The target is the lactose-specific phosphotransferase enzyme IIA component from Bacillota.

Target sequence: MNYEEISFSIISYAGDAFATMREAINFAKKGEFEKAEETFQKAKDTLMEAHNVHTKLIVAETEGKTPEFSILLSHAQDTMMNAILFETITEEFIEMYKNK

Starting binder, an 80-residue minibinder: QLKRMKKLEKLLEKILKKQKSIAKFTQELFIKEKNSKYPDNKEKIDLAKFIYEDTKQKYEIFKEALEDAKELIKEEEKKQ

Co-folded model of the target and the binder:
Amino acid sequence: MNYEEISFSIISYAGDAFATMREAINFAKKGEFEKAEETFQKAKDTLMEAHNVHTKLIVAETEGKTPEFSILLSHAQDTMMNAILFETITEEFIEMYKNK
Amino acid sequence: QLKRMKKLEKLLEKILKKQKSIAKFTQELFIKEKNSKYPDNKEKIDLAKFIYEDTKQKYEIFKEALEDAKELIKEEEKKQ
């Protein structure tokens, strides 16, 4: 299993989700709420891809293939968790702009 | 609601403070590896630099969100 490739994949998917959520907030700021919701859903789908990749690490560990610790893998997991947090924040912003 | 907007602003301020601490810690690791006496591991230095820059990029996205929250609060307060 290539943990470096998996880590970069998680970082890439989470990073794309972040940018897409930023875009969704921008649509909500403009009053384009249907576009904001569509863009937000795209971001959630992208974040699901990051989760799917991360699950491969969990399966590998349960099969006794313990990865060596790496700061890149740690960063990948932190980035994914930060994106999950930002998902909740994005939902709040869209609601606030709708109720403005 | 103004109360909800202020709660979100406060939450974002707390997140940014913690992310700034993490970015500082990552930067210190990068500097420590750069100043390592022996052996100089360019791969480790490049990795630390990548992680620092990626962390900083996410920090800026949260900071932009904080600015949005502040703008919302200001606009709502003018309606009063």
């Amino acid at each position: 299993m290539n943990y470096e490739e998996i880590s970069f994949s998680i970082i890439s998917y989470a990073g794309d989700a972040f940018a897409t959520m930023r875009e969704a907030i921008n649509f909500a700021k403009k009053g384009e709420f249907e576009k904001a919701e569509e863009t937000f859903q795209k971001a959630k789908d992208t974040l699901m891809e990051a989760h799917n990749v991360h699950t491969k690490l969990i399966v590998a560990e349960t099969e006794g293939k313990t990865p060596e610790f790496s700061i890149l893998l740690s960063h990948a997991q932190d980035t994914m968790m930060n994106a999950i947090l930002f998902e909740t924040i994005t939902e709040e912003f869209i609601e606030m702009y709708k109720n403005k | 609601q103004l109360k909800r907007m202020k709660k979100l602003e406060k939450l974002l301020e707390k997140i940014l403070k913690k992310q700034k601490s993490i970015a500082k810690f990552t930067q210190e690791l990068f500097i420590k590896e750069k100043n390592s006496k022996y052996p100089d591991n360019k791969e480790k230095i490049d990795l630390a630099k990548f992680i620092y820059e990626d962390t900083k990029q996410k920090y800026e996205i949260f900071k932009e969100a904080l600015e949005d929250a502040k703008e919302l609060i200001k606009e709502e307060e003018k309606k009063q």

All structures and effects on binding described here come from computation, not from experiment.

## Mutant 1: Leu8 and Phe62

What happens when the starting binder, the first baseline, receives L8A in helix 1 and F62Y in helix 2?

Result: The pair is predicted to be tolerated, and the baseline stays. Leu8 lies against the target's Ile89, Phe93 and Met96, whereas the smaller alanine reaches only Ile89. Tyr62 keeps phenylalanine's contacts with target Phe18 and Phe86. The binder's Gln1 picks up target Met96 and Asn99, which may offset the loss.

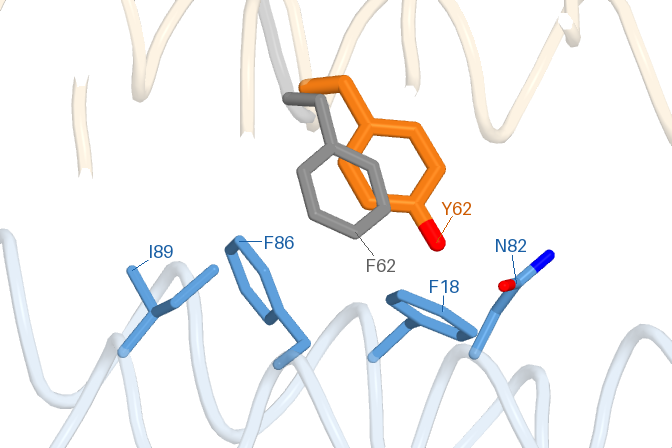
F62Y beside target Phe18, Asn82, Phe86 and Ile89, with the old side chain gray, the new one orange and target residues blue. Here and below, any dashes link polar atoms that lie close in one sampled model; a bond that most other predictions lack is treated as absent in the text.

## Mutant 2: Arg4, Met5 and Leu8

How does helix 1 respond to R4Q, M5A and L8R?

Result: The modelled interface deteriorates sharply. Gln4 loses arginine's salt bridge to target Glu92, Ala5 loses methionine's contact with target Met96, and Arg8 keeps only Met96 of leucine's partners. A charge probably suits this hydrophobic patch poorly, but the mutations cannot be judged separately.

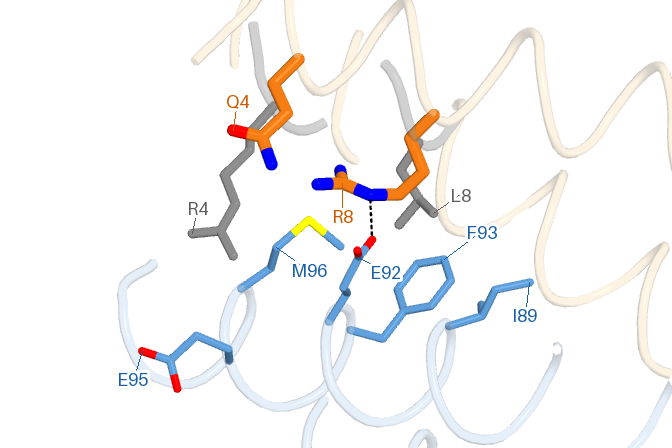
L8R and R4Q with target Ile89, Glu92, Phe93, Glu95 and Met96.

## Mutant 3: Phe62

What does F62L do on its own?

Result: It is predicted to be tolerated, without displacing the baseline. Leucine meets target Phe18 and Phe86 just as phenylalanine does, suggesting that a hydrophobic side chain here need not be aromatic.

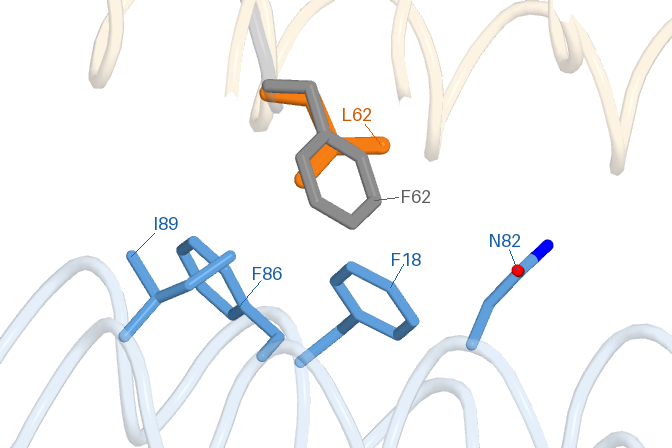
F62L among target Phe18, Asn82, Phe86 and Ile89.

## Mutant 4: Leu29 and Leu47

What follows from L29V in helix 1 together with L47W in helix 2?

Result: The modelled interface holds level, so neither is kept. Val29 gives up a faint contact with target Ile71. Leu47 rests on target Ile71 and Leu72, while the larger tryptophan touches Glu4, Ser70 and Leu72 and hydrogen-bonds to Glu4. The new contacts bring no net gain.

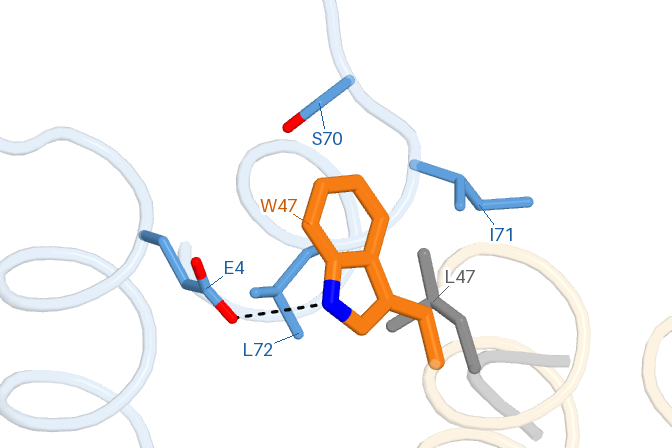
L47W near target Glu4, Ser70, Ile71 and Leu72.

## Mutant 5: Leu8 and Leu72

How does the binder fare with L8N and, in helix 2, L72Q?

Result: This pair is predicted to be severely damaging. In the baseline both leucines cover target Phe93 and Met96, with Leu8 also reaching Ile89 and Leu72 reaching Tyr97. The mutant cannot be placed reliably on the target, so its contacts are unknown. Polar amides are plausibly poor cover for this greasy surface.

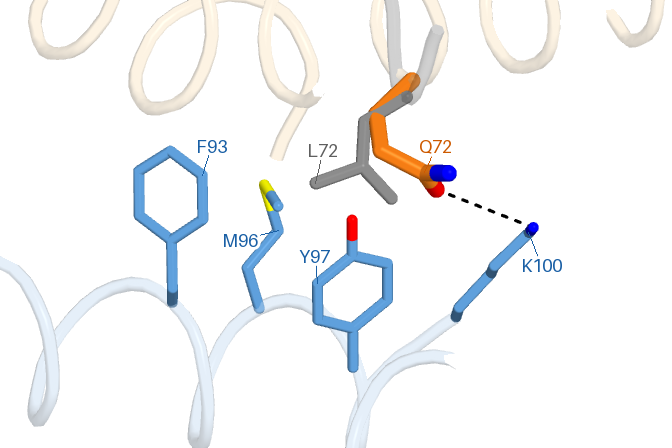
L72Q with target Phe93, Met96, Tyr97 and Lys100.

## Mutant 6: Leu47, Thr55 and Ala69

What is the effect of L47M, T55S and A69I, all in helix 2?

Result: The modelled interface improves, and all three enter the baseline. Met47 keeps target Leu72 and trades Ile71 for Phe8. Ser55, like threonine, only grazes target His75. Ile69 retains alanine's contact with target Phe93 and extends to Met96. Fuller hydrophobic coverage may explain the gain, though no single mutation can be credited.

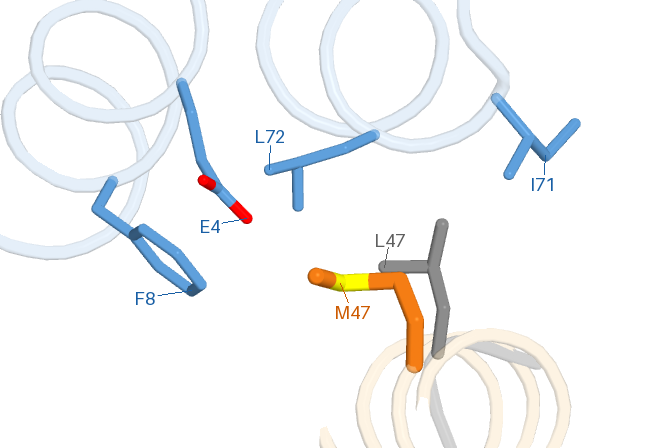
L47M beside target Glu4, Phe8, Ile71 and Leu72.

## Mutant 7: Leu12 and Glu75

What comes of combining L12E in helix 1 with E75S in helix 2?

Result: The combination is predicted to be damaging. Leu12 contacts target Ile89 and Phe93, but glutamate keeps only Phe93 and brings a charge to a nonpolar surface. Ser75 cannot form glutamate's salt bridge with target Lys100. Either change could be responsible.

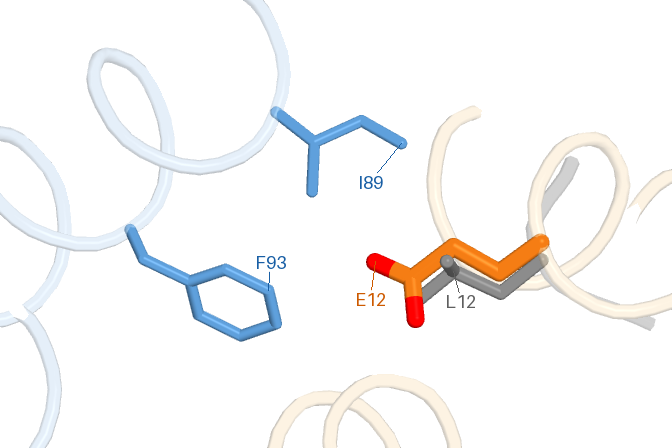
L12E next to target Ile89 and Phe93.

## Mutant 8: Gln19

Does Q19N, in helix 1, make a difference?

Result: The modelled interface is essentially unchanged, and glutamine stays. Both amides merely brush target Asn82, so shortening the side chain appears to cost little.

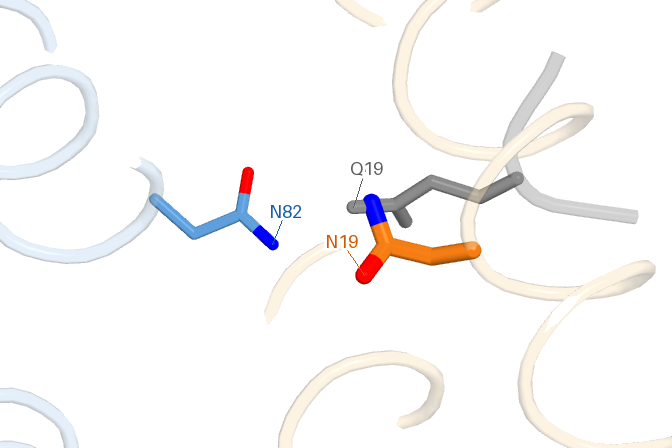
Q19N opposite target Asn82.

## Mutant 9: Arg4 and Ser55

What do R4E and S55T do together?

Result: The modelled interface deteriorates. In this baseline Arg4 forms salt bridges with target Glu92 and Glu95 and leans on Met96, while glutamate retains just a trace of the Met96 contact. Position 55 stays marginal to target His75. Placing an acid beside acids is the likelier cause, although the return to threonine may contribute.

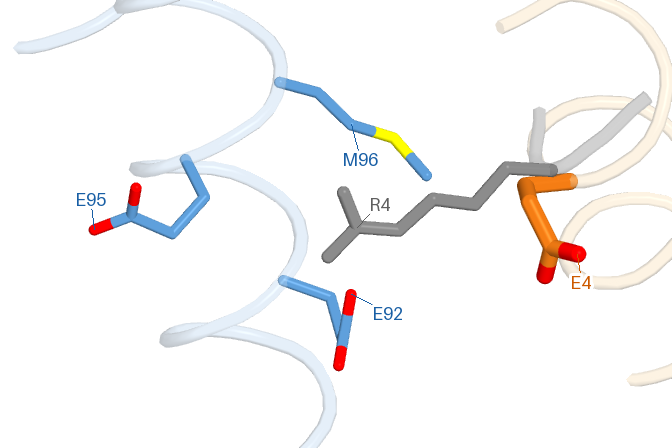
R4E with target Glu92, Glu95 and Met96.

## Mutant 10: Ile15 and Ser21

How do I15A and S21G, both in helix 1, affect the design?

Result: They are predicted to be advantageous and join the baseline. Ala15 loses isoleucine's contact with target Leu85, and neither residue at position 21 engages the target steadily. Elsewhere, binder Leu11, Asp54 and Lys58 gain contacts with target Ile89, Ile11 and Thr79, respectively. The helices may settle differently, since the mutated sites do not themselves explain the gain.

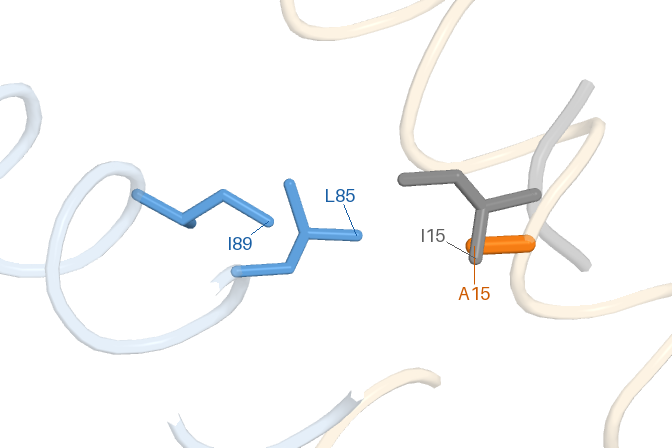
I15A near target Leu85 and Ile89.

## Mutant 11: Arg4 and Phe50

What happens with R4F in helix 1 and F50E in helix 2?

Result: Heavy damage is predicted. Phe4 touches target Glu92 and Met96 but cannot replace arginine's salt bridges. Phe50 sits against target Phe8 and Ile11, and glutamate keeps only Phe8. Both changes look chemically mismatched, and their shares of the loss are unknown.

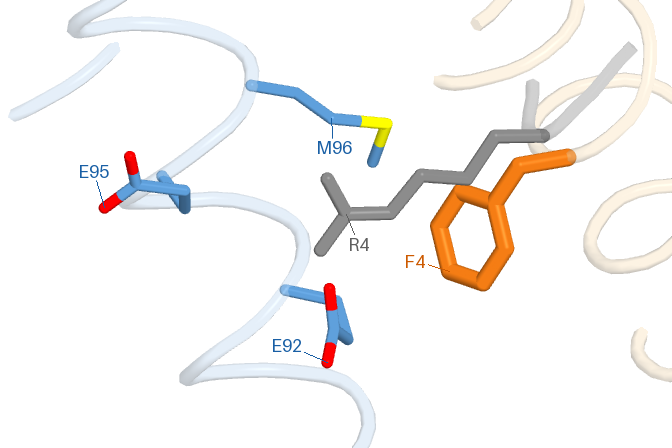
R4F with target Glu92, Glu95 and Met96.

## Mutant 12: Leu72

How does the single mutation L72F fare?

Result: It is predicted to be damaging. Phenylalanine keeps leucine's contacts with target Met96 and Tyr97 but exchanges Phe93 for Lys100. Binder Arg4 and Leu8 also lose touch with Met96. This suggests that shape matters here as well as hydrophobicity.

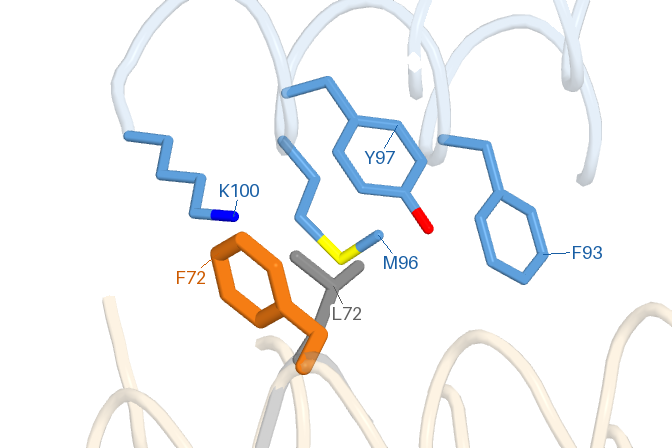
L72F among target Phe93, Met96, Tyr97 and Lys100.

## Mutant 13: Gln1 and Asp68

What results from Q1E at the binder's N-terminus and D68E in helix 2?

Result: The pair is predicted to be tolerated but is not adopted. Position 1 stays peripheral, near target Asn99. Asp68 forms salt bridges with target Arg22 and Lys29. The longer glutamate loses these, stays against Phe93 and hydrogen-bonds to Tyr97, perhaps in compensation.

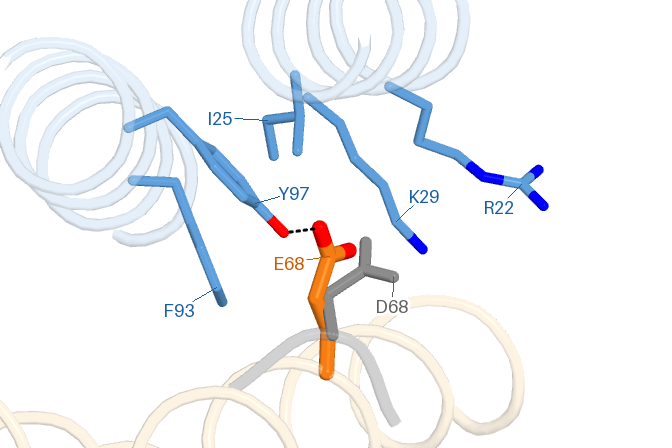
D68E with target Arg22, Ile25, Lys29, Phe93 and Tyr97.

## Mutant 14: Leu8

What changes with L8I?

Result: The modelled interface neither improves nor deteriorates appreciably, and leucine remains. Isoleucine keeps target Met96 and meets Glu92 in place of Ile89 and Phe93. As with alanine earlier, a nonpolar residue seems acceptable without reproducing all of leucine's contacts.

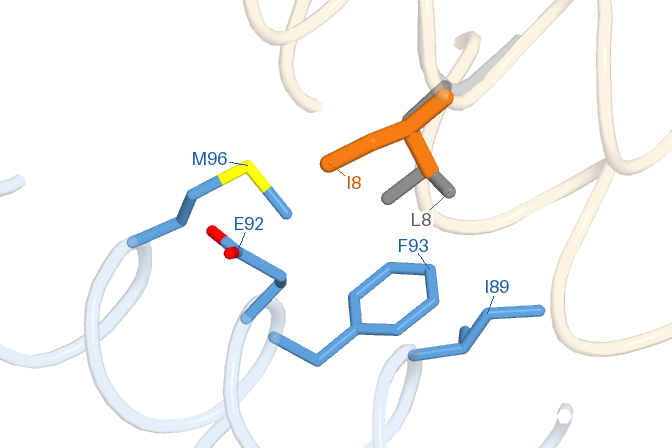
L8I beside target Ile89, Glu92, Phe93 and Met96.

## Mutant 15: Gln19

What does Q19Y do to the interface?

Result: The modelled interface deteriorates. Tyrosine rests against target Asn82 and hydrogen-bonds to it, where glutamine only skims it. However, binder Arg4, Ile51 and Lys58 lose contacts with target Met96, Ile71 and Thr79, respectively. The bulky ring may shift the binder, making a local gain costly elsewhere.

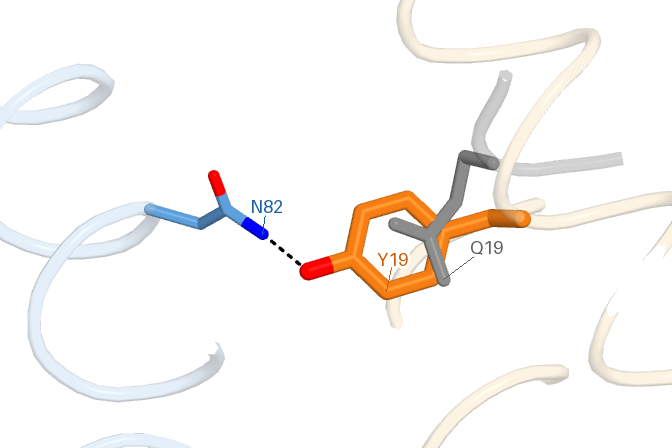
Q19Y opposite target Asn82.

## Mutant 16: Ile22

What is the outcome of I22A, in helix 1?

Result: This mutation is predicted to be advantageous and is carried into the baseline. Ile22 makes only glancing contact with target Asp78, and alanine has no steady partner. Removing hydrophobic bulk beside an acid may help, but the contacts offer no clear explanation.

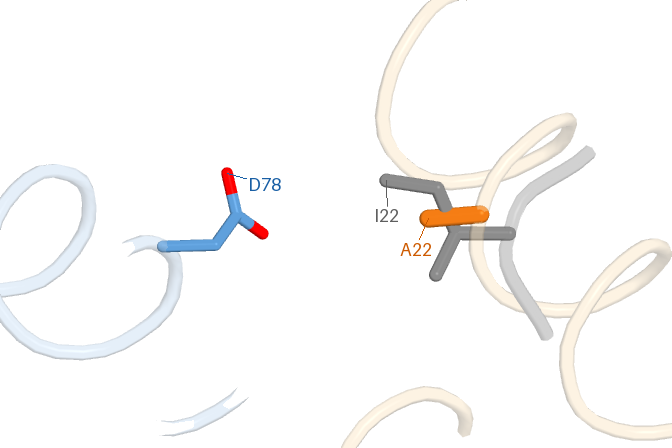
I22A near target Asp78.

## Mutant 17: Asp68

How does the binder respond to D68N?

Result: The change is predicted to be tolerated, leaving the baseline in place. Neutral asparagine gives up the salt bridges to target Arg22 and Lys29, but hydrogen-bonds to Lys29 and still touches Phe93. Binder Glu71 gains a salt bridge to Lys29, which may make up the difference.

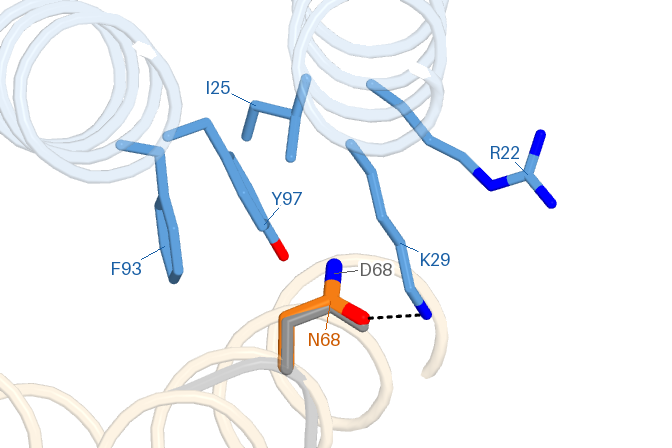
D68N with target Arg22, Ile25, Lys29, Phe93 and Tyr97.

## Mutant 18: Gln1 and Asp68

What if Q1M accompanies D68N?

Result: The modelled interface stays about level, and neither is retained. Met1 makes firmer contact with target Asn99 than glutamine does. Asn68 again swaps its salt bridges for a hydrogen bond to target Lys29. The added N-terminal contact appears to count for little.

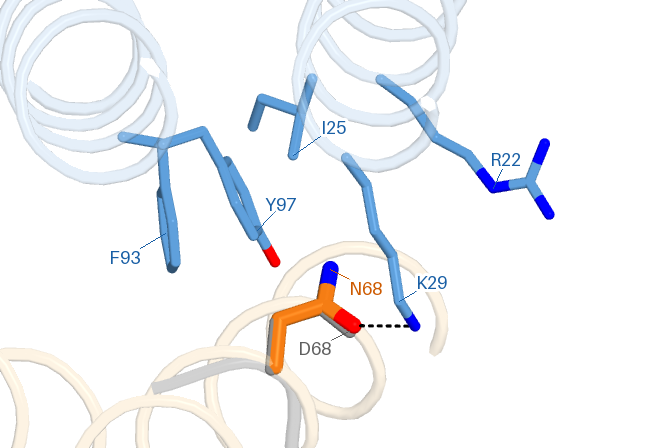
D68N, here in the double mutant, with target Arg22, Ile25, Lys29, Phe93 and Tyr97.

## Mutant 19: Ile51, Phe62 and Leu72

What do I51F, F62W and L72M do to helix 2's contacts?

Result: The modelled interface deteriorates greatly, though each site keeps its partners. On the target, Phe51 still meets Ile71, Leu72 and His75, Trp62 adds Ile89 to Phe18, Leu85 and Phe86, and Met72 still covers Phe93, Met96 and Tyr97. Elsewhere, binder Gln19, Leu29 and Ile69 lose target Asn82, Ile71 and Met96, respectively. Crowding by the larger rings is possible, but the cause is not isolated.

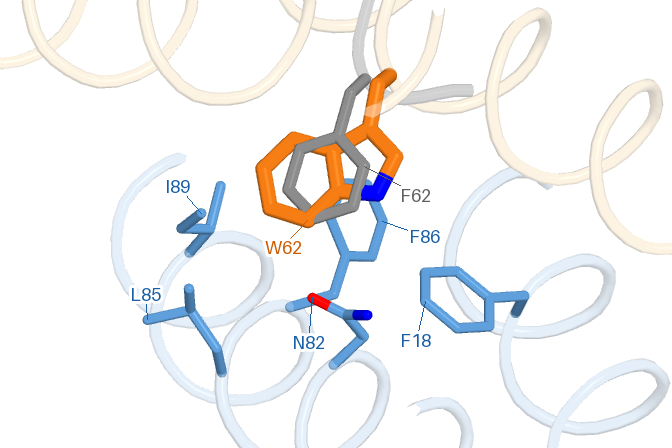
F62W among target Phe18, Asn82, Leu85, Phe86 and Ile89.

## What this target wants

The best design is mutant 16, which carries I15A, S21G, I22A, L47M, T55S and A69I. Its interface is modelled with confidence and is predicted to be far better than the starting one.

Final sequence: QLKRMKKLEKLLEKALKKQKGAAKFTQELFIKEKNSKYPDNKEKIDMAKFIYEDSKQKYEIFKEALEDIKELIKEEEKKQ

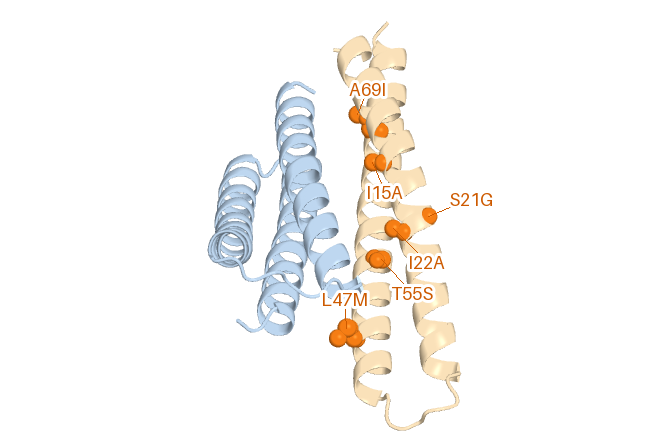
The whole final complex, with the target pale blue, the binder pale orange and side chains that differ from the start as orange spheres.

The predictions favor continuous hydrophobic cover. Binder Met5, Leu8, Leu11, Leu12, Ile69 and Leu72 cover the target patch formed by Ile89, Phe93, Met96 and Tyr97. Binder Ile61, Phe62 and Ala65 meet the Phe18 and Phe86 region, while Met47, Phe50 and Ile51 cover target Phe8, Ile11, Ile71 and Leu72. Position 8 accepts other nonpolar residues and position 62 accepts leucine or tyrosine, but leucine is the preferred choice at 72.

Around these patches, the predictions favor complementary polar groups: binder Arg4 by target Glu92, Asp54 by His75, Glu64 by Arg22 and Glu75 by Lys100. Position 68 accepts aspartate, glutamate or asparagine, and position 1 is permissive. Small residues are favored at 22 and, as a pair, at 15 and 21, with an amide at 19.

The predictions argue against tyrosine at 19 and phenylalanine at 72. On evidence from combined mutations only, they also discourage replacing Arg4, putting polar or charged residues at 8, 12, 50 or 72, and enlarging 51 and 62 together.